# Substitutions in a nanobody against Litorilituus acylphosphatase

The target is acylphosphatase from Litorilituus: MTTKQIKAIVSGKVQRVWFRANTQKKAIELGLTGQAINLANGNVEVIACGEQADIEQLIAWLHIGSEKAVVDKVEVEELESVATFTDFTTG

The starting nanobody, numbered sequentially rather than by an antibody scheme: EVQLQASGGGLVQAGGSLRLSCAASGSTLSNHLVAWYRQSPGKERELVAKSLLRFRVYADSVKGRFTISNDAAKNTVDLQMNSLKPEDTAVYYCNAIDMRSLFSGNSDDSVWGQGTQVTVSS

Predicted starting complex, target first:
């Protein structure tokens, strides 16, 4: 079993559309920890830590998003330094 | 190397139906995010529908009228368009992103097919 950590930058109409809250819900369902943070440029930054297969399902979901979201782009980077997360939060 | 071909366009009267097909060669679409976009003259390309696994997403302007579906046997993703309106007139494009590995879900690696014209007469 291999724990991975990724950062995803999500672009589009992704703020003020419940995107972070729905990302949190999906991540918790998948057993992932991390965070979803609104960025000043209008994007959302998602950090997810856990099993690779579960992270892949979260990334797939990020392309779909919440009902009112319009996701234009998801850019994914694997992180080599692991920040410690005990839960999945929004900010 | 995947290549996409959109087909099924044509001229149809308002209220009619068309079925578009996005056929792939070089790779299967089973683990791809496939999306249909459209572009009318003088306007930006807009999302129509997305398909990934069991998830389907539709633009508000087409909800209830358009249905996206996958046909694994034919390696296609189809767009059934019902109750067509003149404002649906556009060139329709399909786009695919390979989702099979951790870094493959990057939108910058997407592939576009050539478009197919849909014209809806009043």
């Amino acid at each position: 079993m291999t724990t991975k950590q990724i950062k995803a930058i999500v672009s589009g109409k992704v703020q003020r559309v419940w995107f972070r809250a729905n990302t949190q819900k999906k991540a918790i369902e998948l057993g992932l920890t991390g965070q979803a943070i609104n960025l000043a440029n209008g994007n959302v930054e998602v950090i997810a830590c856990g099993e690779q297969a579960d992270i892949e399902q979260l990334i797939a979901w990020l392309h779909i998003g919440s009902e009112k979201a319009v996701v234009d782009k998801v850019e994914v980077e694997e992180l080599e330094s692991v920040a410690t997360f005990t839960d999945f939060t929004t900010g | 190397e995947v290549q996409l071909q959109a087909s099924g366009g044509g001229l149809v009267q308002a209220g009619g139906s068309l079925r578009l097909s996005c056929a792939a060669s070089g790779s299967t679409l089973s683990n791809h995010l496939v999306a249909w976009y459209r572009q009318s003259p003088g306007k930006e390309r807009e999302l129509v529908a997305k398909s990934l696994l069991r998830f389907r997403v539709y633009a508000d302007s087409v909800k209830g009228r358009f249905t996206i579906s996958n046909d694994a046997a034919k390696n296609t993703v189809d767009l059934q368009m019902n109750s067509l309106k003149p404002e649906d007139t556009a060139v329709y494009y399909c786009n695919a992103i390979d989702m099979r590995s951790l870094f493959s879900g990057n939108s910058d690696d997407s592939v576009w097919g050539q478009g197919t014209q849909v014209t809806v007469s009043s």

All structures and binding effects here are computed, and would need confirming by experiment.

## Step 1: p.Phe103Pro and p.Ser107Asp

Both substitutions fall in the binder's CDR3. The starting design has no reliable placement on the target, so neither old residue has assignable contacts. Versus this first reference, the pair is predicted to bind worse. The variant cannot be placed either, which leaves the decline unexplained.

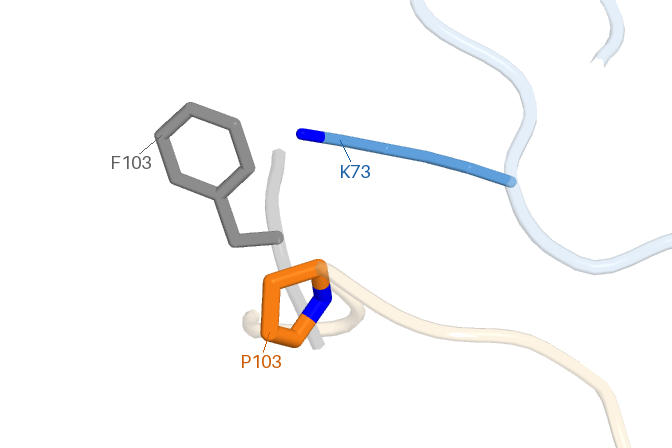
Close-up of p.Phe103Pro with target Lys73, the old binder overlaid on the new pose (old side chain gray, new one orange, target residues blue). Dashes in these pictures mark polar contacts in a single prediction; the text goes by what most predictions agree on, which may be fewer bonds.

## Step 2: p.Val57Asn and p.Phe103Leu

Val57 in CDR2 and Phe103 in CDR3 have no defined partners. The model indicates improved binding to the target, and this variant becomes the reference.

The nanobody now settles into place. Asn57 hydrogen-bonds to the backbone of target Ile64 and Ser66, while Leu103 rests against target Glu56 and Ile59. An amide offers hydrogen bonds that valine's side chain cannot, and leucine may fit the helix better than a ring does. Either could account for the gain.

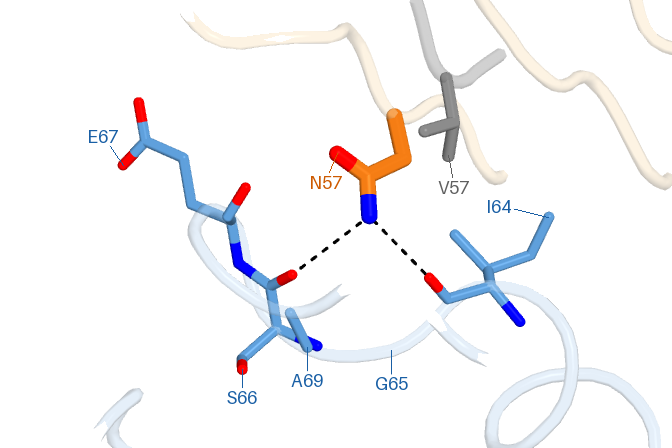
The p.Val57Asn site with target Ile64, Gly65, Ser66, Glu67 and Ala69.

## Step 3: p.Arg56Ile and p.Asn57Val

In CDR2, Arg56 only grazes target Ile64, whereas Asn57 bonds to the target backbone. With both replaced, predicted binding is sharply down against the reference. The placement becomes uncertain, plausibly because the amide is gone.

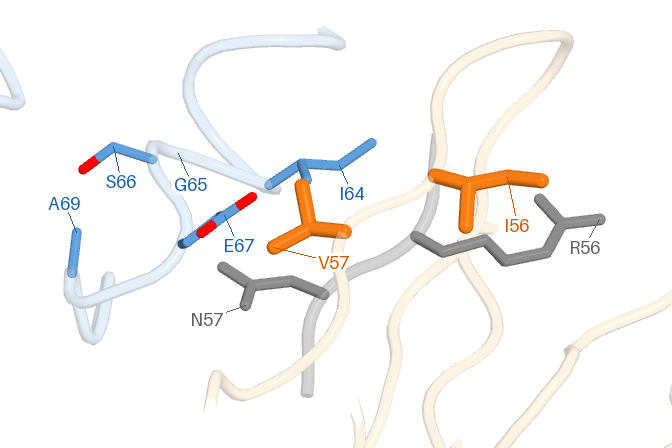
The p.Asn57Val and p.Arg56Ile sites with target Ile64 through Glu67 and Ala69.

## Step 4: p.Phe55Val and p.Gly105Ser

Phe55 in CDR2 lies against target Lys26, Trp61 and Ile64; Gly105 in CDR3 has no persistent partner. The pair greatly weakens predicted affinity, and no dependable pose remains. Valine is probably too short to cover the ring's patch, though the serine may also cost something.

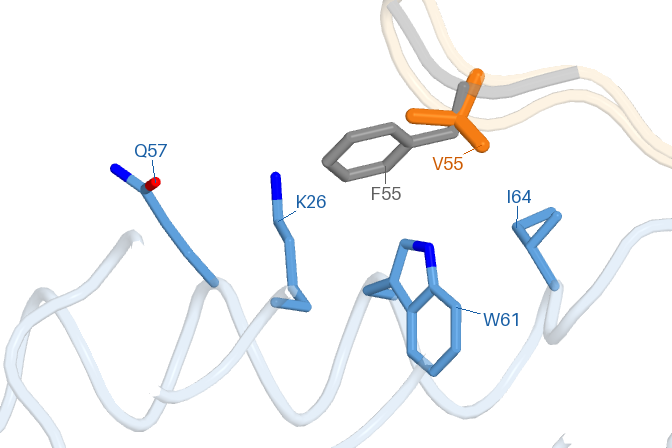
The p.Phe55Val site with target Lys26, Gln57, Trp61 and Ile64.

## Step 5: p.Leu53Val and p.Arg56Phe

Both CDR2 residues are peripheral: Leu53 brushes target Gln57 and Ala60, and Arg56 brushes target Ile64. Versus the reference, the variant is expected to bind worse. It has no trustworthy placement, which such faint original contacts do not explain.

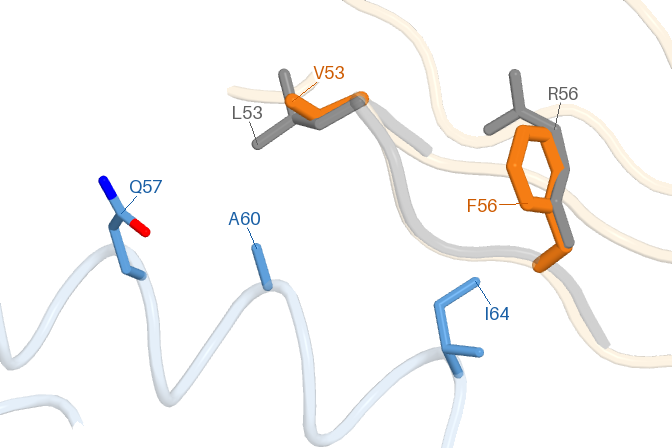
The p.Leu53Val and p.Arg56Phe sites with target Gln57, Ala60 and Ile64.

## Step 6: p.Asn57Ile and p.Gly105Trp

Asn57 holds the backbone of target Ile64 and Ser66, while Gly105 makes no lasting contact. The model returns severely impaired binding, with no settled pose. Isoleucine cannot replace the amide's hydrogen bonds, and a bulky tryptophan may separately disturb CDR3.

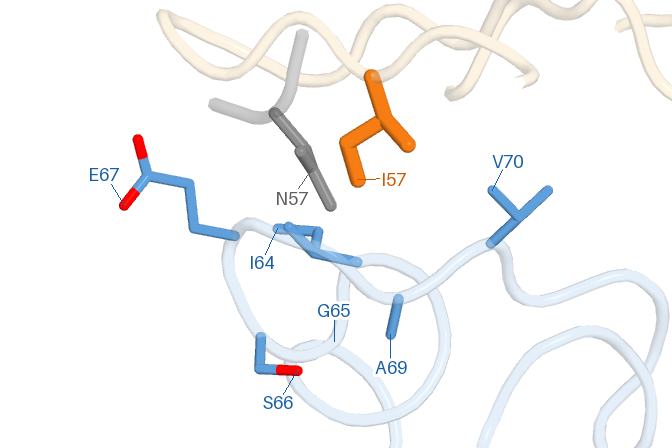
The p.Asn57Ile site with target Ile64 through Glu67, Ala69 and Val70.

## Step 7: p.Phe55Leu and p.Arg56Asn

This step replaces the ring against target Lys26, Trp61 and Ile64, along with the arginine skimming that isoleucine. Computed binding is down against the reference, and the pose is unresolved. Leucine is still hydrophobic, so the patch may need a broad aromatic face, although Asn56 clouds that reading.

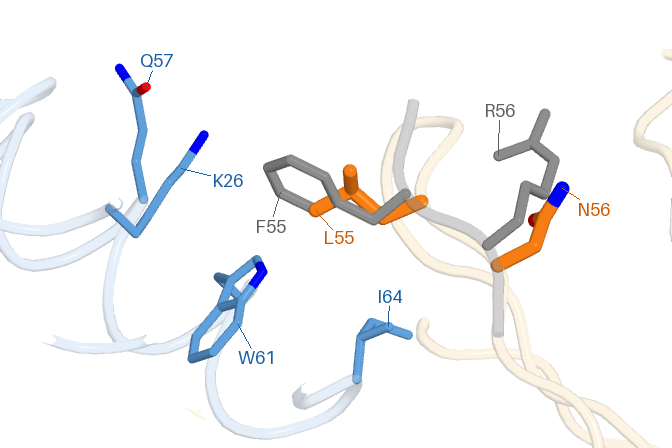
The p.Phe55Leu and p.Arg56Asn sites with target Lys26, Gln57, Trp61 and Ile64.

## Step 8: p.Leu33Asn and p.Asn57Val

Leu33 in CDR1 lightly contacts target His63 and Ile64, and Asn57 bonds to the nearby target backbone. These substitutions strongly weaken modelled affinity. Once more a hydrophobic residue at binder position 57 accompanies an undefined pose, which points to the amide without isolating it.

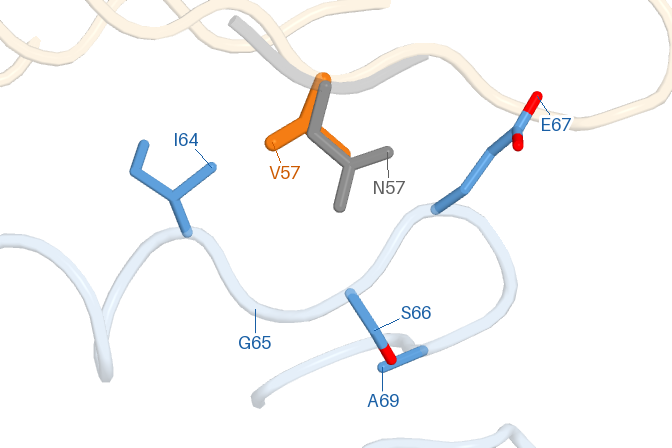
The p.Asn57Val site with target Ile64 through Glu67 and Ala69, the variant overlaid on the earlier design's pose.

## Step 9: p.Phe55Trp and p.Asp98Pro

Phe55 covers target Lys26, Trp61 and Ile64; Asp98 in CDR3 has no stable contact. Versus the reference, the pair is predicted to bind far better, and both are carried forward.

Trp55 keeps those partners and adds target Ala60, suggesting that the larger indole fills the patch more fully. Pro98 stays off the target, but could contribute by stiffening CDR3.

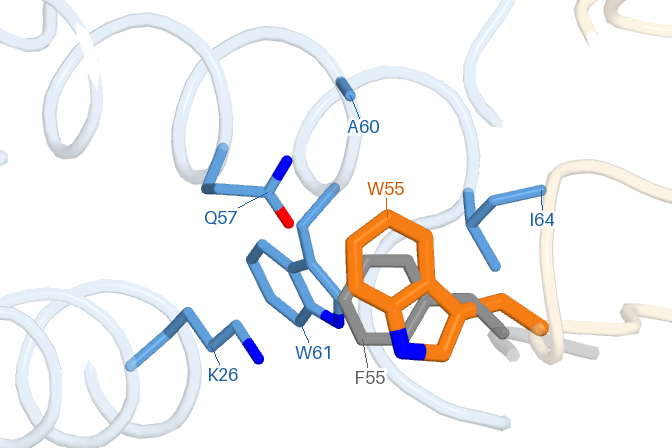
The p.Phe55Trp site with target Lys26, Gln57, Ala60, Trp61 and Ile64.

## Step 10: p.Leu52Lys and p.Leu103Phe

Leu52 in CDR2 sits on target Ala60 and Ile64, and Leu103 on target Glu56 and Ile59. The model reports badly impaired binding and cannot place the variant reliably. A charge against nonpolar side chains is probably costly, and the restored phenylalanine may fit poorly.

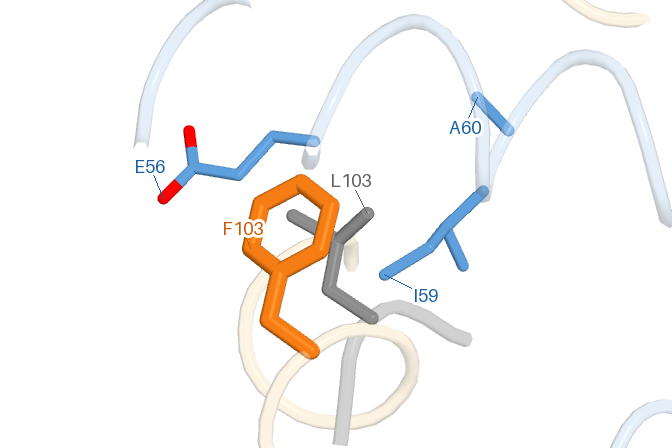
The p.Leu103Phe site with target Glu56, Ile59 and Ala60.

## Step 11: p.Arg54Gln and p.Ser107Met

Arg54 in CDR2 has no regular partner, and Ser107 just reaches target Lys73. Predicted binding is up, making this the new reference. Gln54 also lacks a steady contact, and Met107 merely grazes target His63, so the contacts offer no clear explanation.

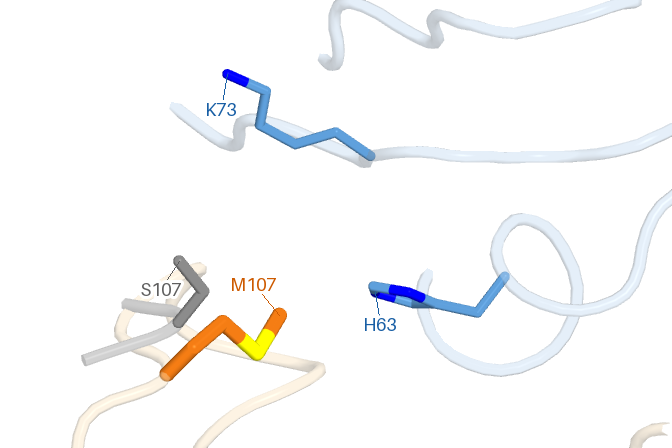
The p.Ser107Met site with target His63 and Lys73.

## Step 12: p.Asn57Ser and p.Leu103Lys

Asn57 bonds to the backbone of target Ile64 and Ser66, while Leu103 meets target Glu56 and Ile59. Replacing them greatly weakens expected affinity.

Ser57 only skims target Ile64 and Ala69, apparently too short to keep the hydrogen bonds. Lys103 retains target Glu56 but loses Ile59. The binder's Trp55 and Met99 stop packing against target Ala60, and Leu102 loses its backbone hydrogen bond to target His63. A new salt bridge from binder Asp60 to target Lys13, and closer contact between Met107 and target His63, do not compensate.

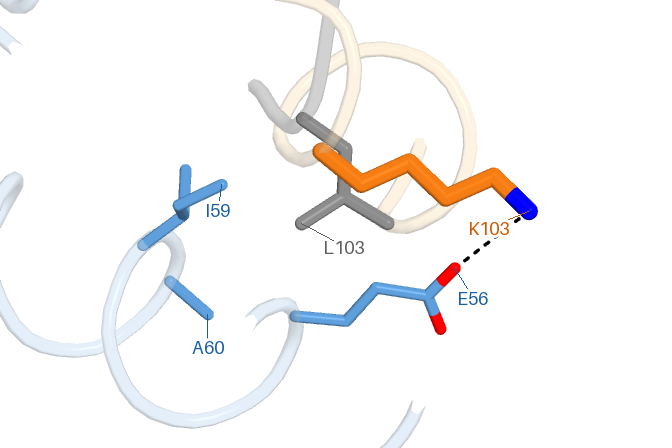
The p.Leu103Lys site with target Glu56, Ile59 and Ala60.

## Step 13: p.Leu53Phe and p.Arg56Tyr

Leu53 lightly touches target Gln57, as Arg56 does target Ile64. Versus the reference, the variant is predicted to bind about equally well, and it is not kept. Phe53 brushes target Gln57 and Ala60, Tyr56 brushes target Ile64, and binder Leu33 closes onto that isoleucine. Both rings seem to remain at the rim.

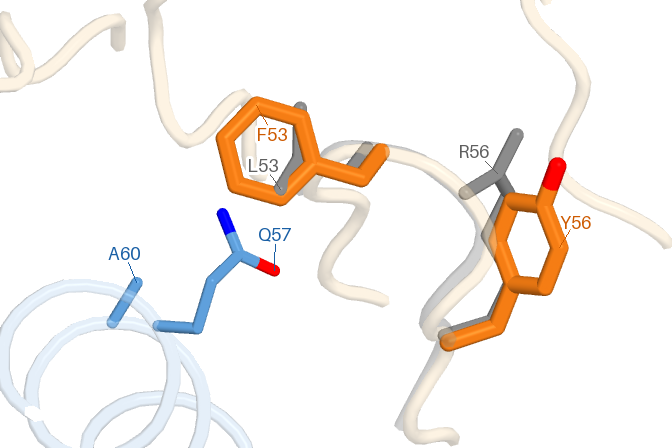
The p.Leu53Phe and p.Arg56Tyr sites with target Gln57 and Ala60.

## Step 14: p.Arg56His and p.Leu102Ile

Arg56 grazes target Ile64; Leu102 in CDR3 leans on target His63 and makes a backbone hydrogen bond to it. The model shows impaired binding.

His56 remains marginal, and Ile102 keeps the packing but loses the bond, while Asn57 gains one to the backbone of target Ala69. Isoleucine's branching near the main chain may reseat CDR3 unfavorably.

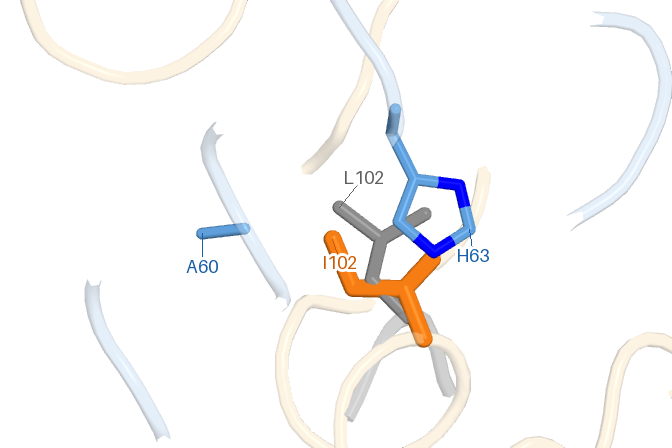
The p.Leu102Ile site with target Ala60 and His63.

## Step 15: p.Leu103Lys and p.Ser104Gln

Leu103 rests on target Glu56 and Ile59, and neighboring Ser104 just reaches target Val76. Computed binding is far down against the reference.

Lys103 again keeps only target Glu56, Gln104 finds no lasting partner, and Met99 loses its packing on target Ala60. Both Lys103 variants suggest that nonpolar contact matters more here than a charge complementary to the glutamate.

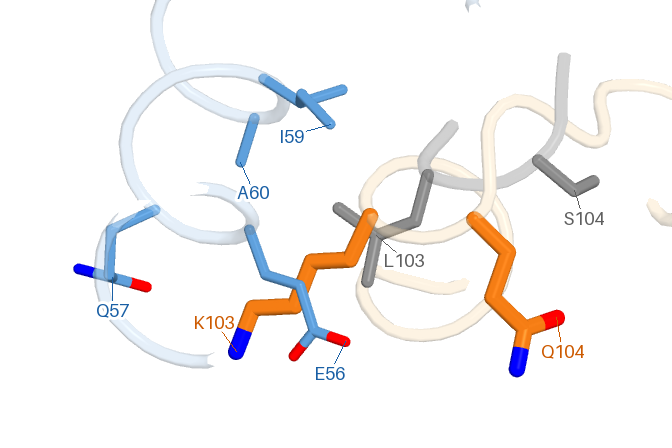
The p.Leu103Lys and p.Ser104Gln sites with target Glu56, Gln57, Ile59 and Ala60.

## Step 16: p.Leu102Phe and p.Gly105Ser

Leu102 engages target His63 through side chain and backbone, and Gly105 now skims target Val74. The pair sharply weakens predicted affinity.

Phe102 lies against target Ala60 and His63 without the backbone bond, Ser105 bonds to the backbone of target Val76, and Leu33 loses its packing on target His63. The added bulk or the loss of glycine's flexibility may distort the loop enough to outweigh the new contacts.

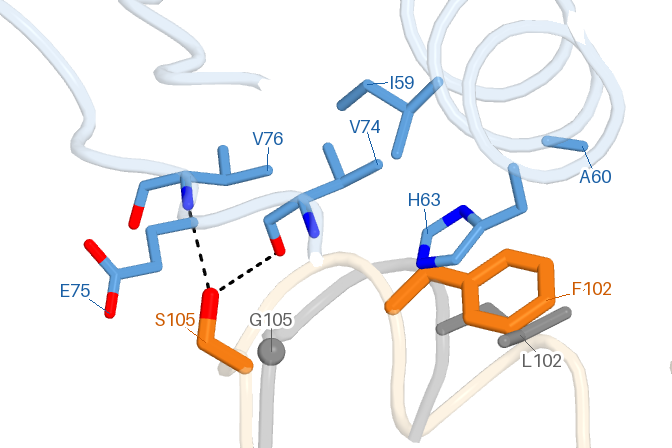
The p.Leu102Phe and p.Gly105Ser sites with target Ile59, Ala60, His63 and Val74 through Val76.

## Step 17: p.Leu52Thr and p.Met99Tyr

Leu52 contacts target Ala60 and Ile64, and Met99 in CDR3 shares that alanine. The model gives improved binding, and both substitutions are kept.

Thr52 retains only target Ile64, while Tyr99 spans target Glu56 and Ala60. Binder Leu33, Leu102 and Leu103 gain packing against target Ile64, Ala60 and Gln52, respectively. Trp55 gives up target Ala60, and Leu102 its backbone bond to target His63, so neither contact appears essential. A smaller residue in CDR2 and a broader one in CDR3 may together seat the helix better.

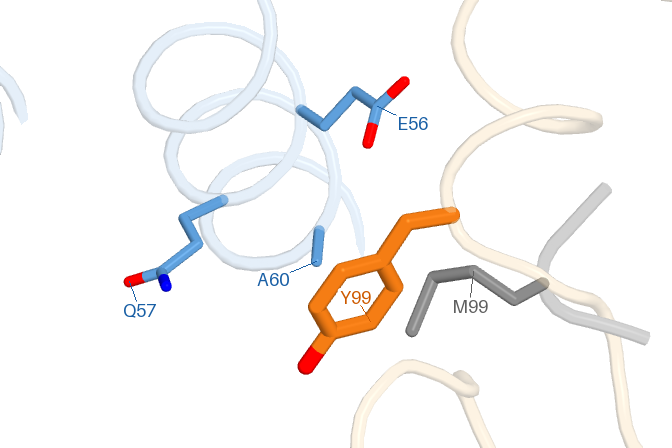
The p.Met99Tyr site with target Glu56, Gln57 and Ala60.

## The resulting design and what the target favors

Step 17 gives the best design, predicted to bind far better than the start, with a confidently modelled interface. It carries p.Leu52Thr, p.Arg54Gln, p.Phe55Trp, p.Val57Asn, p.Asp98Pro, p.Met99Tyr, p.Phe103Leu and p.Ser107Met.

Its sequence is: EVQLQASGGGLVQAGGSLRLSCAASGSTLSNHLVAWYRQSPGKERELVAKSTLQWRNYADSVKGRFTISNDAAKNTVDLQMNSLKPEDTAVYYCNAIPYRSLLSGNMDDSVWGQGTQVTVSS

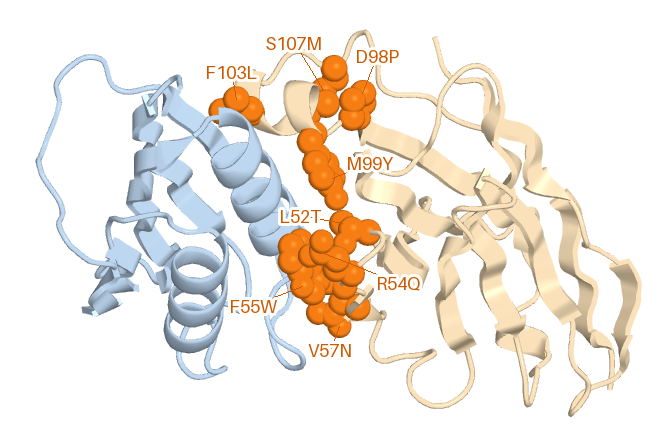
The final complex, with the target pale blue, the binder pale orange and side chains that differ from the start as orange spheres.

The predictions favor covering the target helix from Gln52 to Ile64 with largely nonpolar side chains, and offering hydrogen bonds to the backbone at its end. Because substitutions came in pairs, each positional preference is an inference.

In CDR2, they favor a large aromatic at 55, best tryptophan, against target Lys26, Trp61 and Ile64, and asparagine at 57 for the backbone of target Ile64 and Ser66. In CDR3, they favor leucines at 102 and 103, against target His63 and Ile59 respectively, and Tyr99 in combination with CDR2's Thr52. The binder's unchanged Leu33 and Lys50 cover target His63 and Ile64, while its Lys50 and framework Lys63 bond to the backbone of target His63 and Glu67, respectively.

The predictions argue against smaller aliphatic residues at binder position 55, hydrophobic or shorter residues at 57, lysine at 52 or 103, and phenylalanine at 102 or 103.